The starting design is a nanobody (VHH) modelled against a plasmid stabilization system protein from Methanobrevibacter.

Target sequence: MSLKKDTYNITLTPSADKYLKHLSKRNKDDVKRIIDTIKEIPDNQYNYKSLEGKFKGAKRARTGDYRIIFTINKKNKPFEIRIHEIGLRKNIYK

Starting nanobody sequence: QVQLQESGGGLVQPGGSLRLSCAASGFTSSTYNMGWFRQAPGKEREFVAASFSTYGLVNYADSVKGRFTISTDNAKNTVYLQMNSLNSGDTAVYYCAATSEGHIQLDPPEYYQYWGQGTQVTVSS

Here is the predicted structure of the unmutated complex.
């Protein structure tokens, strides 16, 4: 077994997974853009600002009107990215 | 027991086409993500393509985009890889792999629990 330097395990909460499943029935192009944005998180990890309030300790990525709320955990390898919520900008904070 | 069996490999000329098949058996669920990997002599196994059955999406390695198409036949529990515009860099043993639902990344081979024995694809003039 070979462990690659700085590999990331990306997982979704049930809420995020459910959102993508529903979206994929109507907007597969949008799901693809969201997934591509998620896959870019490791390469852009230092460019995400930490959130305040409800999502304190998490970070936000965006593509179009979508927002992706995630956390990065580097306590163990492979490092973990956990996708907590996915939604439209106007809905995700409420 | 889950088993995967690849077929459709062979010798093909540059610019030619080949279709690989992977028949799956022994699954207790109809929802598995499936992918194709390949390994050339002296090189590490590399990702080729995967199907996100959960989202109805597919993902390809950059080196095969536009030339290869992954598809599935859920009634036969079979995944296919249509390979067009083949070149010598595509020569390798091609492996079918399967993993349980839940991974957003399908390119790490360590996420796949089940592997086929491989089928040789050789592209030579």
């Amino acid at each position: 077994m070979s462990l690659k330097k700085d590999t990331y395990n990306i997982t979704l909460t049930p809420s995020a997974d459910k959102y993508l499943k529903h979206l994929s029935k109507r907007n597969k192009d949008d799901v693809k853009r969201i997934i591509d944005t998620i896959k870019e998180i490791p390469d852009n990890q230092y460019n995400y600002k930490s959130l305040e309030g409800k999502f304190k300790g998490a970070k936000r990525a965006r593509t179009g009107d979508y927002r992706i709320i995630f956390t990065i955990n580097k306590k163990n390898k492979p490092f973990e990215i956990r996708i907590h919520e996915i939604g439209l900008r106007k809905n995700i904070y409420k | 027991q889950v088993q995967l069996q690849e077929s459709g490999g062979g010798l093909v000329q540059p610019g030619g086409s080949l279709r690989l098949s992977c028949a799956a058996s022994g699954f207790t669920s109809s929802t598995y993500n499936m992918g194709w990997f390949r390994q050339a002599p002296g090189k590490e196994r590399e990702f080729v393509a995967a199907s996100f059955s959960t989202y109805g999406l597919v993902n390809y390695a950059d080196s095969v985009k536009g030339r290869f198409t992954i598809s599935t036949d859920n009634a036969k529990n079979t995944v296919y890889l249509q390979m067009n515009s083949l070149n010598s860099g595509d020569t390798a043993v091609y492996y079918c792999a399967a993993t349980s639902e839940g991974h957003i990344q399908l390119d790490p081979p360590e996420y796949y629990q089940y592997w086929g024995q491989g089928t040789q694809v050789t592209v030579s003039s």

Residues are numbered sequentially along each chain, not by an antibody scheme. The nanobody's CDR2 lies against the target's helices, with Y55 hydrogen-bonded to target D17 and T54, G56 and L57 making further contacts. CDR3 meets the strand spanning target Y8 to L12 through I104, Q105 and Y111. All structures and binding effects here are computed estimates that await experimental confirmation.

## Design 1: Q105V

In CDR3, Q105 packs against target I10 and hydrogen-bonds to its backbone. With Q105V, predicted affinity is essentially unchanged, and the starting design remains the current lead. Valine cannot form that side-chain bond, but the modelled pose is too uncertain to interpret.

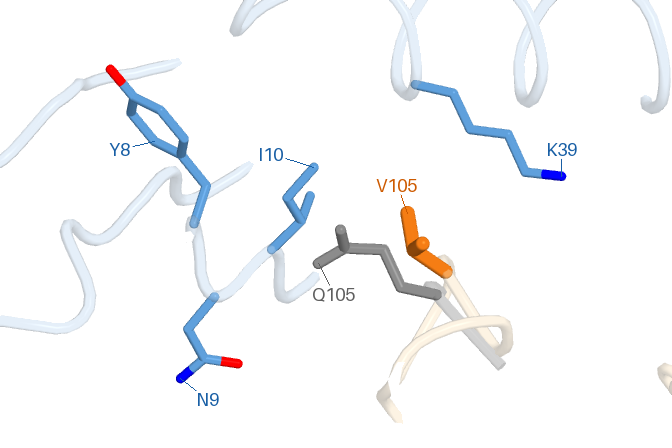
Q105V beside target Y8, N9, I10 and K39, with the old side chain gray, the new one orange and target residues blue. Throughout, dashed lines are the polar contacts of just the one model drawn; the description keeps to bonds found in a majority of the models.

## Design 2: Y111T

Y111T replaces a CDR3 tyrosine that hydrogen-bonds to target N9. Predicted affinity increases, making this the current lead. T111 has no persistent target contact, but binder G102 gains a backbone hydrogen bond with target L12, and binder I104 reaches target I38. Removing the ring may let the loop settle against the strand.

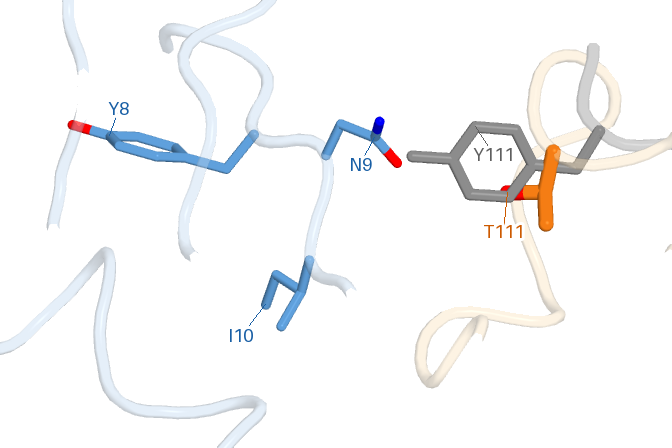
Y111T with target Y8, N9 and I10.

## Design 3: Y55W+L57F+G102T

Binder Y55 hydrogen-bonds to target D17, bonds through its backbone to K28, and packs against L20, K21, V31 and I35. Binder L57 touches target K32, while G102 pairs with the backbone of target L12. Enlarging all three is predicted to diminish binding sharply, so the current lead stays. No reliable pose emerges; crowding is plausible, but no single mutation can be blamed.

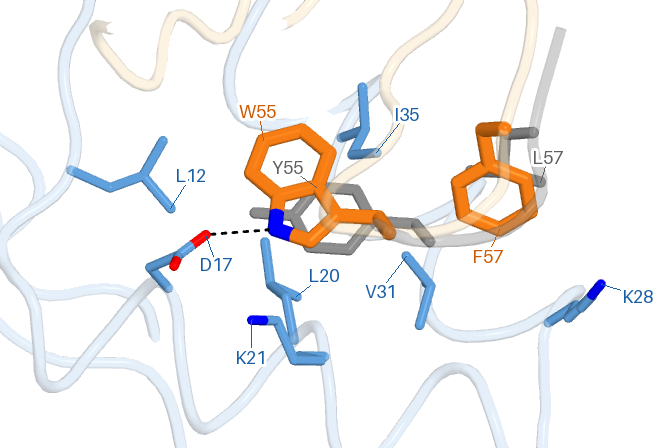
Y55W and L57F near target D17, L20, K21, K28, V31 and I35.

## Design 4: Y55K+G102E+I104F

This design places charges at Y55 and G102 and a ring at I104, which contacts target I10, L12, I35 and I38. Predicted affinity is far lower, and the mutations are dropped. The pose is again uncertain. Lysine may be a poor match for the largely nonpolar surface beneath Y55, though either other mutation could contribute.

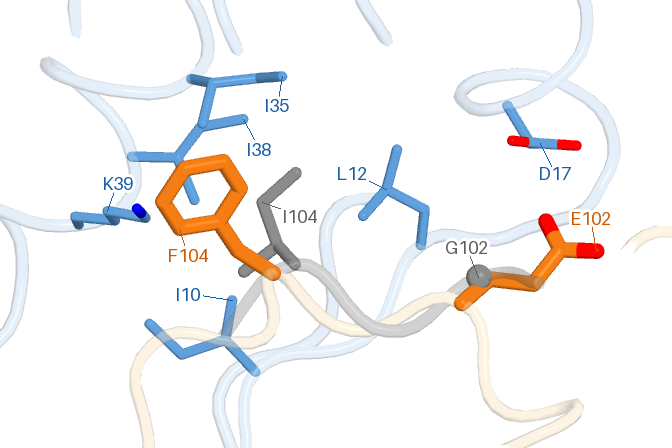
I104F and G102E, laid onto the earlier design's pose, near target I10, L12, D17, I35 and I38.

## Design 5: Q105N

Q105N shortens a side chain that, in the current lead, packs against target I10 and bonds to the backbones of Y8 and I10. The mutation is predicted to boost binding and is carried forward. N105 gives up those contacts and rests against target K39. The shorter amide may fit more easily, but the contacts alone do not explain the gain.

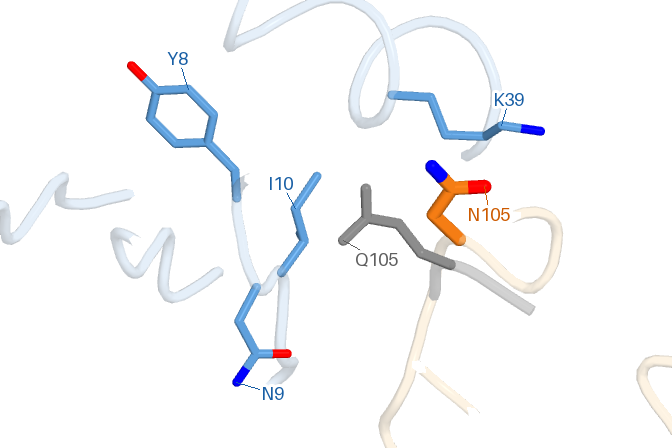
Q105N with target Y8, N9, I10 and K39.

## Design 6: Y55S

Y55S alone removes the ring lying across target L20, K21, V31 and I35, whose hydroxyl reaches D17. Predicted affinity decreases steeply, leaving the current lead in place. The model cannot position this variant reliably. Serine keeps a hydroxyl but lacks the reach and packing surface, suggesting that tyrosine anchors CDR2.

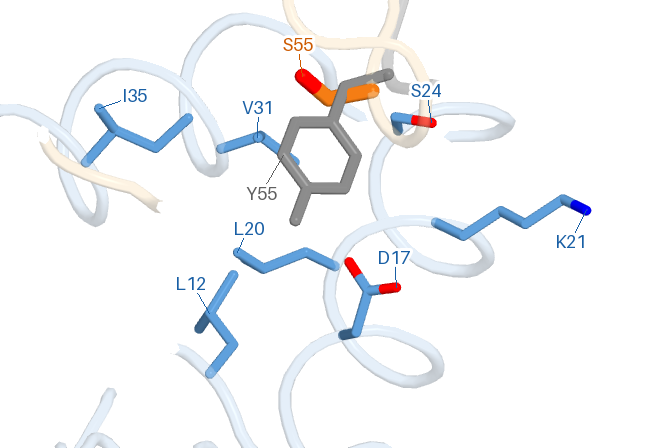
Y55S near target D17, L20, K21, V31 and I35.

## Design 7: H103N

H103, in CDR3, only grazes target N9 and I10. Predicted affinity is higher with H103N, which joins the current lead. N103 packs against target N9 and hydrogen-bonds to it and to the I10 backbone. Binder I104 now pairs with that backbone too, though it loses target I35, and binder N105 leaves target K39 for I10 and the Y8 backbone. A compact amide probably helps the loop align with the strand.

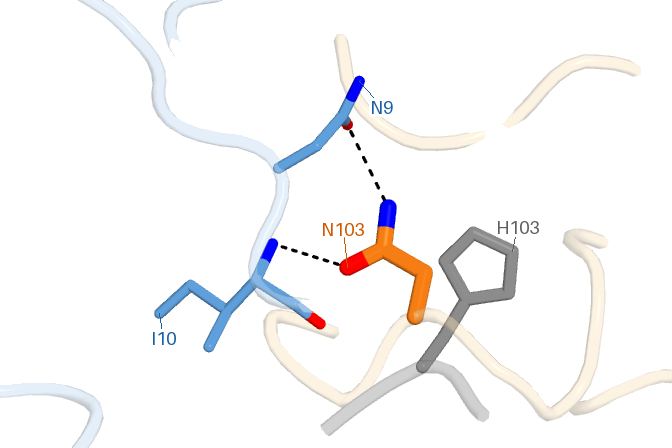
H103N with target N9 and I10.

## Design 8: E101R+G102R+I104V

In CDR3, E101 has no lasting target contact, and G102 now only brushes target I10, T11 and L12. I104 pairs with the target I10 backbone and packs against I10, L12 and I38. Together the mutations are predicted to boost binding, and all three are retained.

R101 forms a salt bridge with target D17. R102 pairs with the target L12 backbone and lies along L12, P14 and D17. V104 keeps the earlier contacts except target I38, while N103 loses its hydrogen bonds and N9 packing. Added packing and positive charge near an aspartate could both help, but the contributions cannot be separated here.

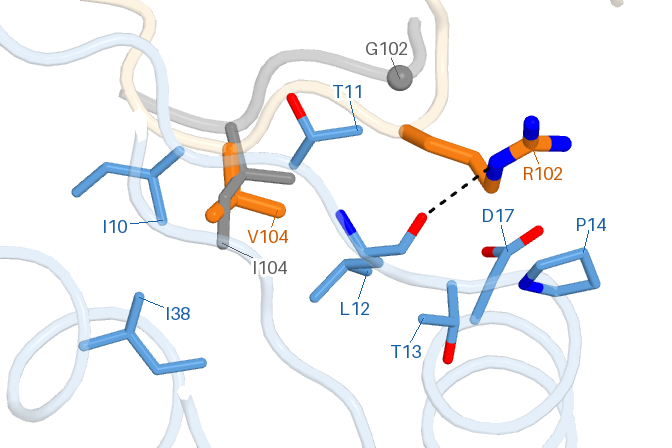
I104V and G102R near target I10, L12, P14, D17 and I38.

## Design 9: F52N+Y55H+R102P

Binder F52 packs against target I35, Y55 spans the helical surface, and R102 lies along target L12, P14 and D17. Predicted affinity decreases greatly on replacing them, and the current lead stands. N52 loses contact, H55 makes only a backbone bond to target K28, and P102 keeps only its backbone bond to target L12. The salt bridges from binder R101 to target D17 and binder D107 to target K39 also disappear. Widespread loss of packing is a likely cause.

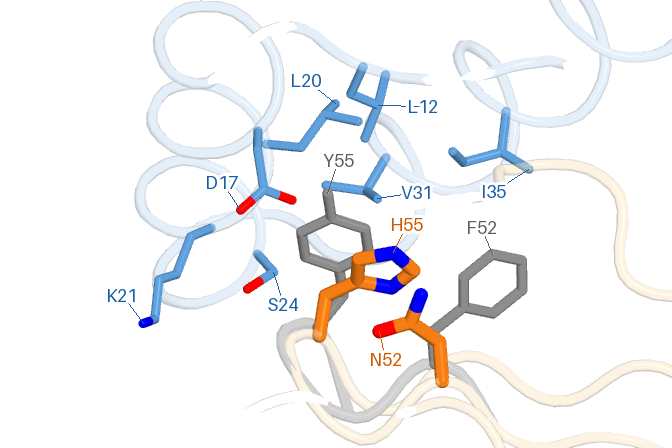
Y55H and F52N near target D17, L20, K21, V31 and I35.

## Design 10: T54E+R102F+V104F

Binder T54 touches target K21, while R102 and V104 pair with the strand and pack against target L12 and its neighbours. The combination is predicted to diminish binding severely and is set aside. Yet E54 forms a salt bridge with target K21, and F104 extends to target L20, I35 and I38. F102 keeps its backbone bond but packs only against target D17, and binder Y55 loses target I35. The ring at 104 may compete with Y55 for space, so added contacts need not mean a better fit.

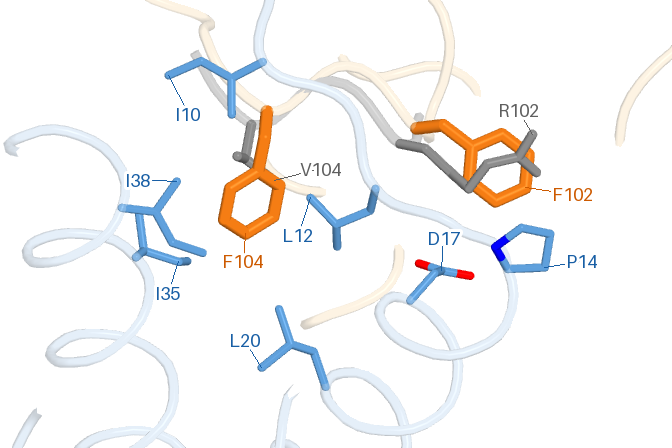
V104F and R102F near target I10, L12, D17, L20, I35 and I38.

## Design 11: N105Y

N105Y replaces the amide that bonds to the target Y8 backbone and touches I10. Predicted affinity is lower, so asparagine stays. Y105 packs against target Y8, I10, K39 and P42 but loses the hydrogen bond, and binder P108 leaves target T7. The bulky ring may displace this part of the loop.

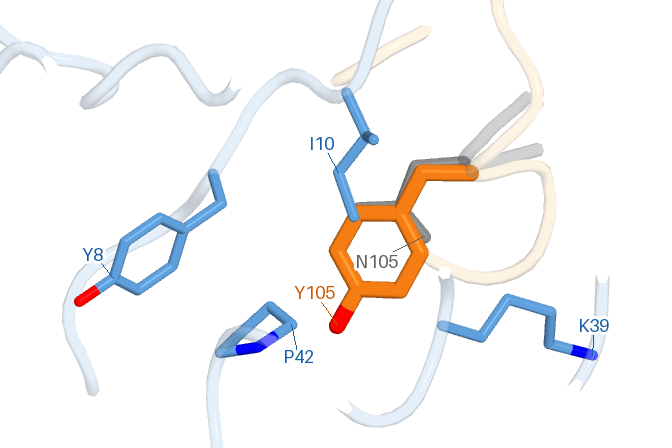
N105Y with target Y8, I10, K39 and P42.

## Design 12: Y55V+N105W+D107I

These mutations remove Y55 from the helices, N105 from the strand, and the salt bridge between binder D107 and target K39. A large decrease in predicted affinity follows, and none is kept. V55 touches only target S24 and V31, and I107 has no stable contact. W105 packs against target Y8, I10 and K39 and bonds to the K5 backbone, while binder P108 again loses target T7. Judging by Y55S, losing the tyrosine could explain much of the decrease.

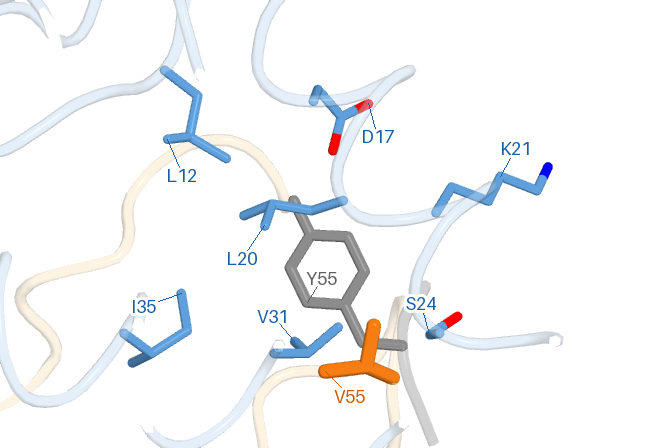
Y55V near target D17, L20, K21, S24, V31 and I35.

## Design 13: N103Y

In the current lead, N103 makes only glancing contact with target I10 and T11. N103Y is predicted to diminish binding and is not adopted. Y103 packs against target N9 and T11, and binder V104 reaches target I38, but binder R101 loses its salt bridge and N105 its strand contacts. As with the original histidine, a ring here seems to hinder the loop's alignment.

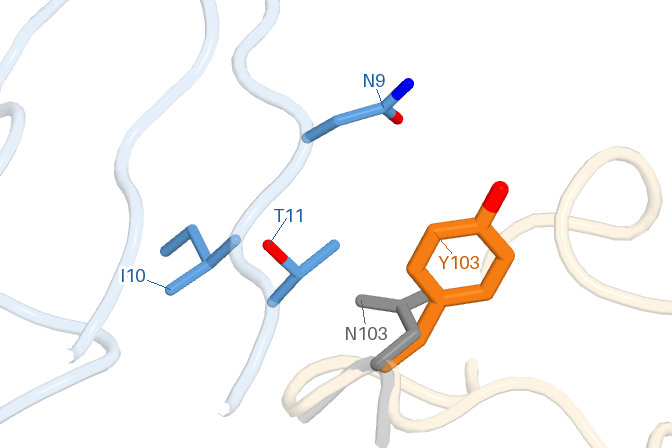
N103Y with target N9, I10 and T11.

## Design 14: F52T+P108D+E110D

Binder F52 rests against target I35, and both P108 and E110 touch target T7. Predicted affinity is much lower for this design, so the current lead holds. T52 loses contact, and the aspartates only skim target T7 and, for D110, K4. Lost nonpolar packing, a loop made more flexible without proline, or both may be responsible.

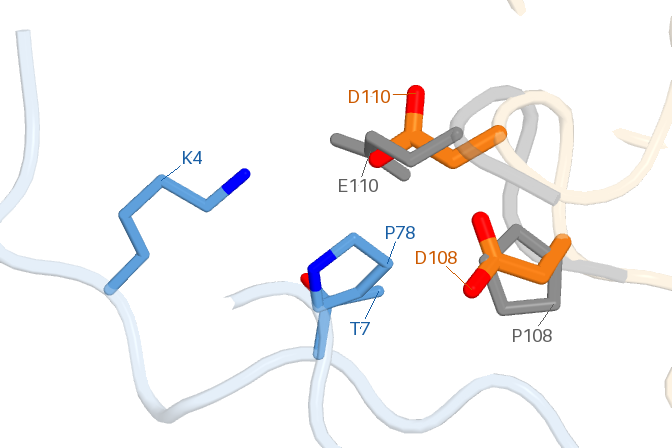
E110D and P108D with target K4, T7 and P78.

## Design 15: R101P

R101P removes the arginine that forms a salt bridge with target D17. Predicted affinity is about the same, and R101 is kept. P101 has no consistent target contact, suggesting that the bridge adds little or that proline's rigidity offsets its loss.

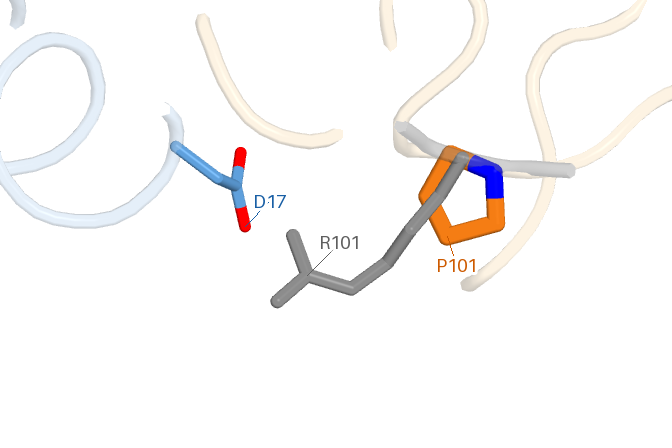
R101P with target D17.

## Design 16: S53A+T54S+D107E

In CDR2, S53 has no regular target contact and T54 touches target K21; in CDR3, D107 pairs with target K39. Predicted affinity increases with these conservative mutations, and the design becomes the current lead. Contacts at all three positions are unchanged, but binder N103 regains its hydrogen bonds to target N9 and the I10 backbone. A subtle shift in the loops may be the reason, though no one mutation can be credited.

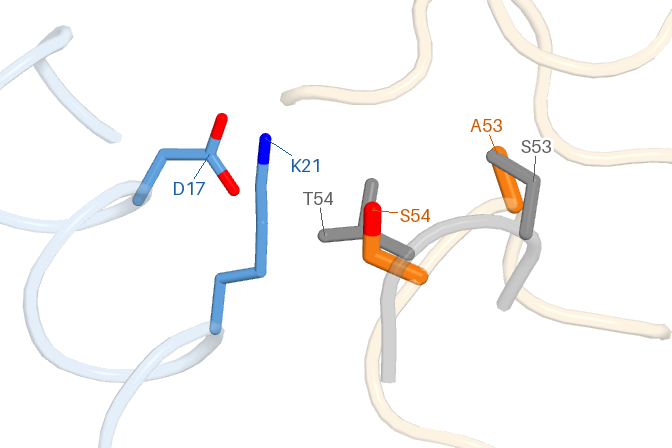
T54S and S53A with target D17 and K21.

## Design 17: L57Y

L57, in CDR2, packs against target V31 and K32. L57Y is predicted to diminish binding, so leucine remains. Y57 touches only target K32, and binder N103 loses its hydrogen bonds. The ring may fit the helix less well and shift the nanobody enough to disturb CDR3.

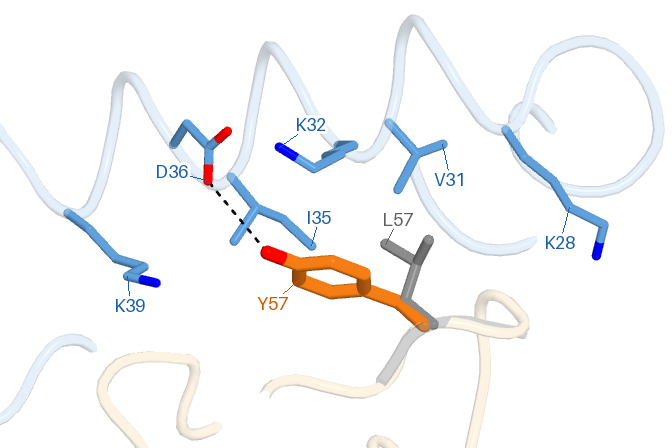
L57Y near target K28, V31, K32 and I35.

## The final design and what the target favors

Design 16 is the best overall, carrying S53A+T54S+E101R+G102R+H103N+I104V+Q105N+D107E+Y111T. Its predicted affinity is far higher than that of the starting design, and its interface is modelled with confidence.

Final nanobody sequence: QVQLQESGGGLVQPGGSLRLSCAASGFTSSTYNMGWFRQAPGKEREFVAASFASYGLVNYADSVKGRFTISTDNAKNTVYLQMNSLNSGDTAVYYCAATSRRNVNLEPPETYQYWGQGTQVTVSS

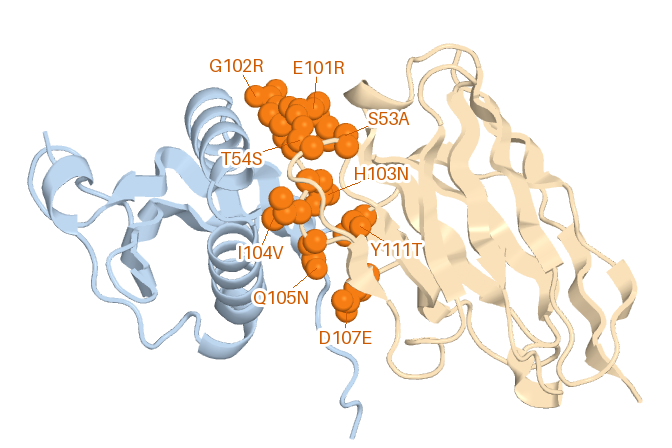
The final complex, with the target pale blue, the binder pale orange and side chains that differ from the start as orange spheres.

On the target's helices, the predictions favor binder Y55, whose ring covers target L20, K21, V31 and I35 while its hydroxyl reaches D17. Every design replacing it has much lower predicted affinity, although only Y55S tests the position alone. Beside it, leucine is preferred to tyrosine at 57, and F52 appears worth keeping against target I35, though it is only changed in combinations.

Along the target's strand, the predictions favor backbone pairing from binder R102 and V104 to target L12 and I10, with compact asparagines at 103 and 105 and threonine rather than tyrosine at 111. Charged contacts are less clearly needed: binder E107 retains a salt bridge to target K39, while binder R101, which pairs with target D17 but also lies near the like-charged K21, can give way to proline with little predicted effect. The main things to avoid are losing Y55 and placing aromatic rings at 57, 103, 105 and possibly 104, even where they add contacts.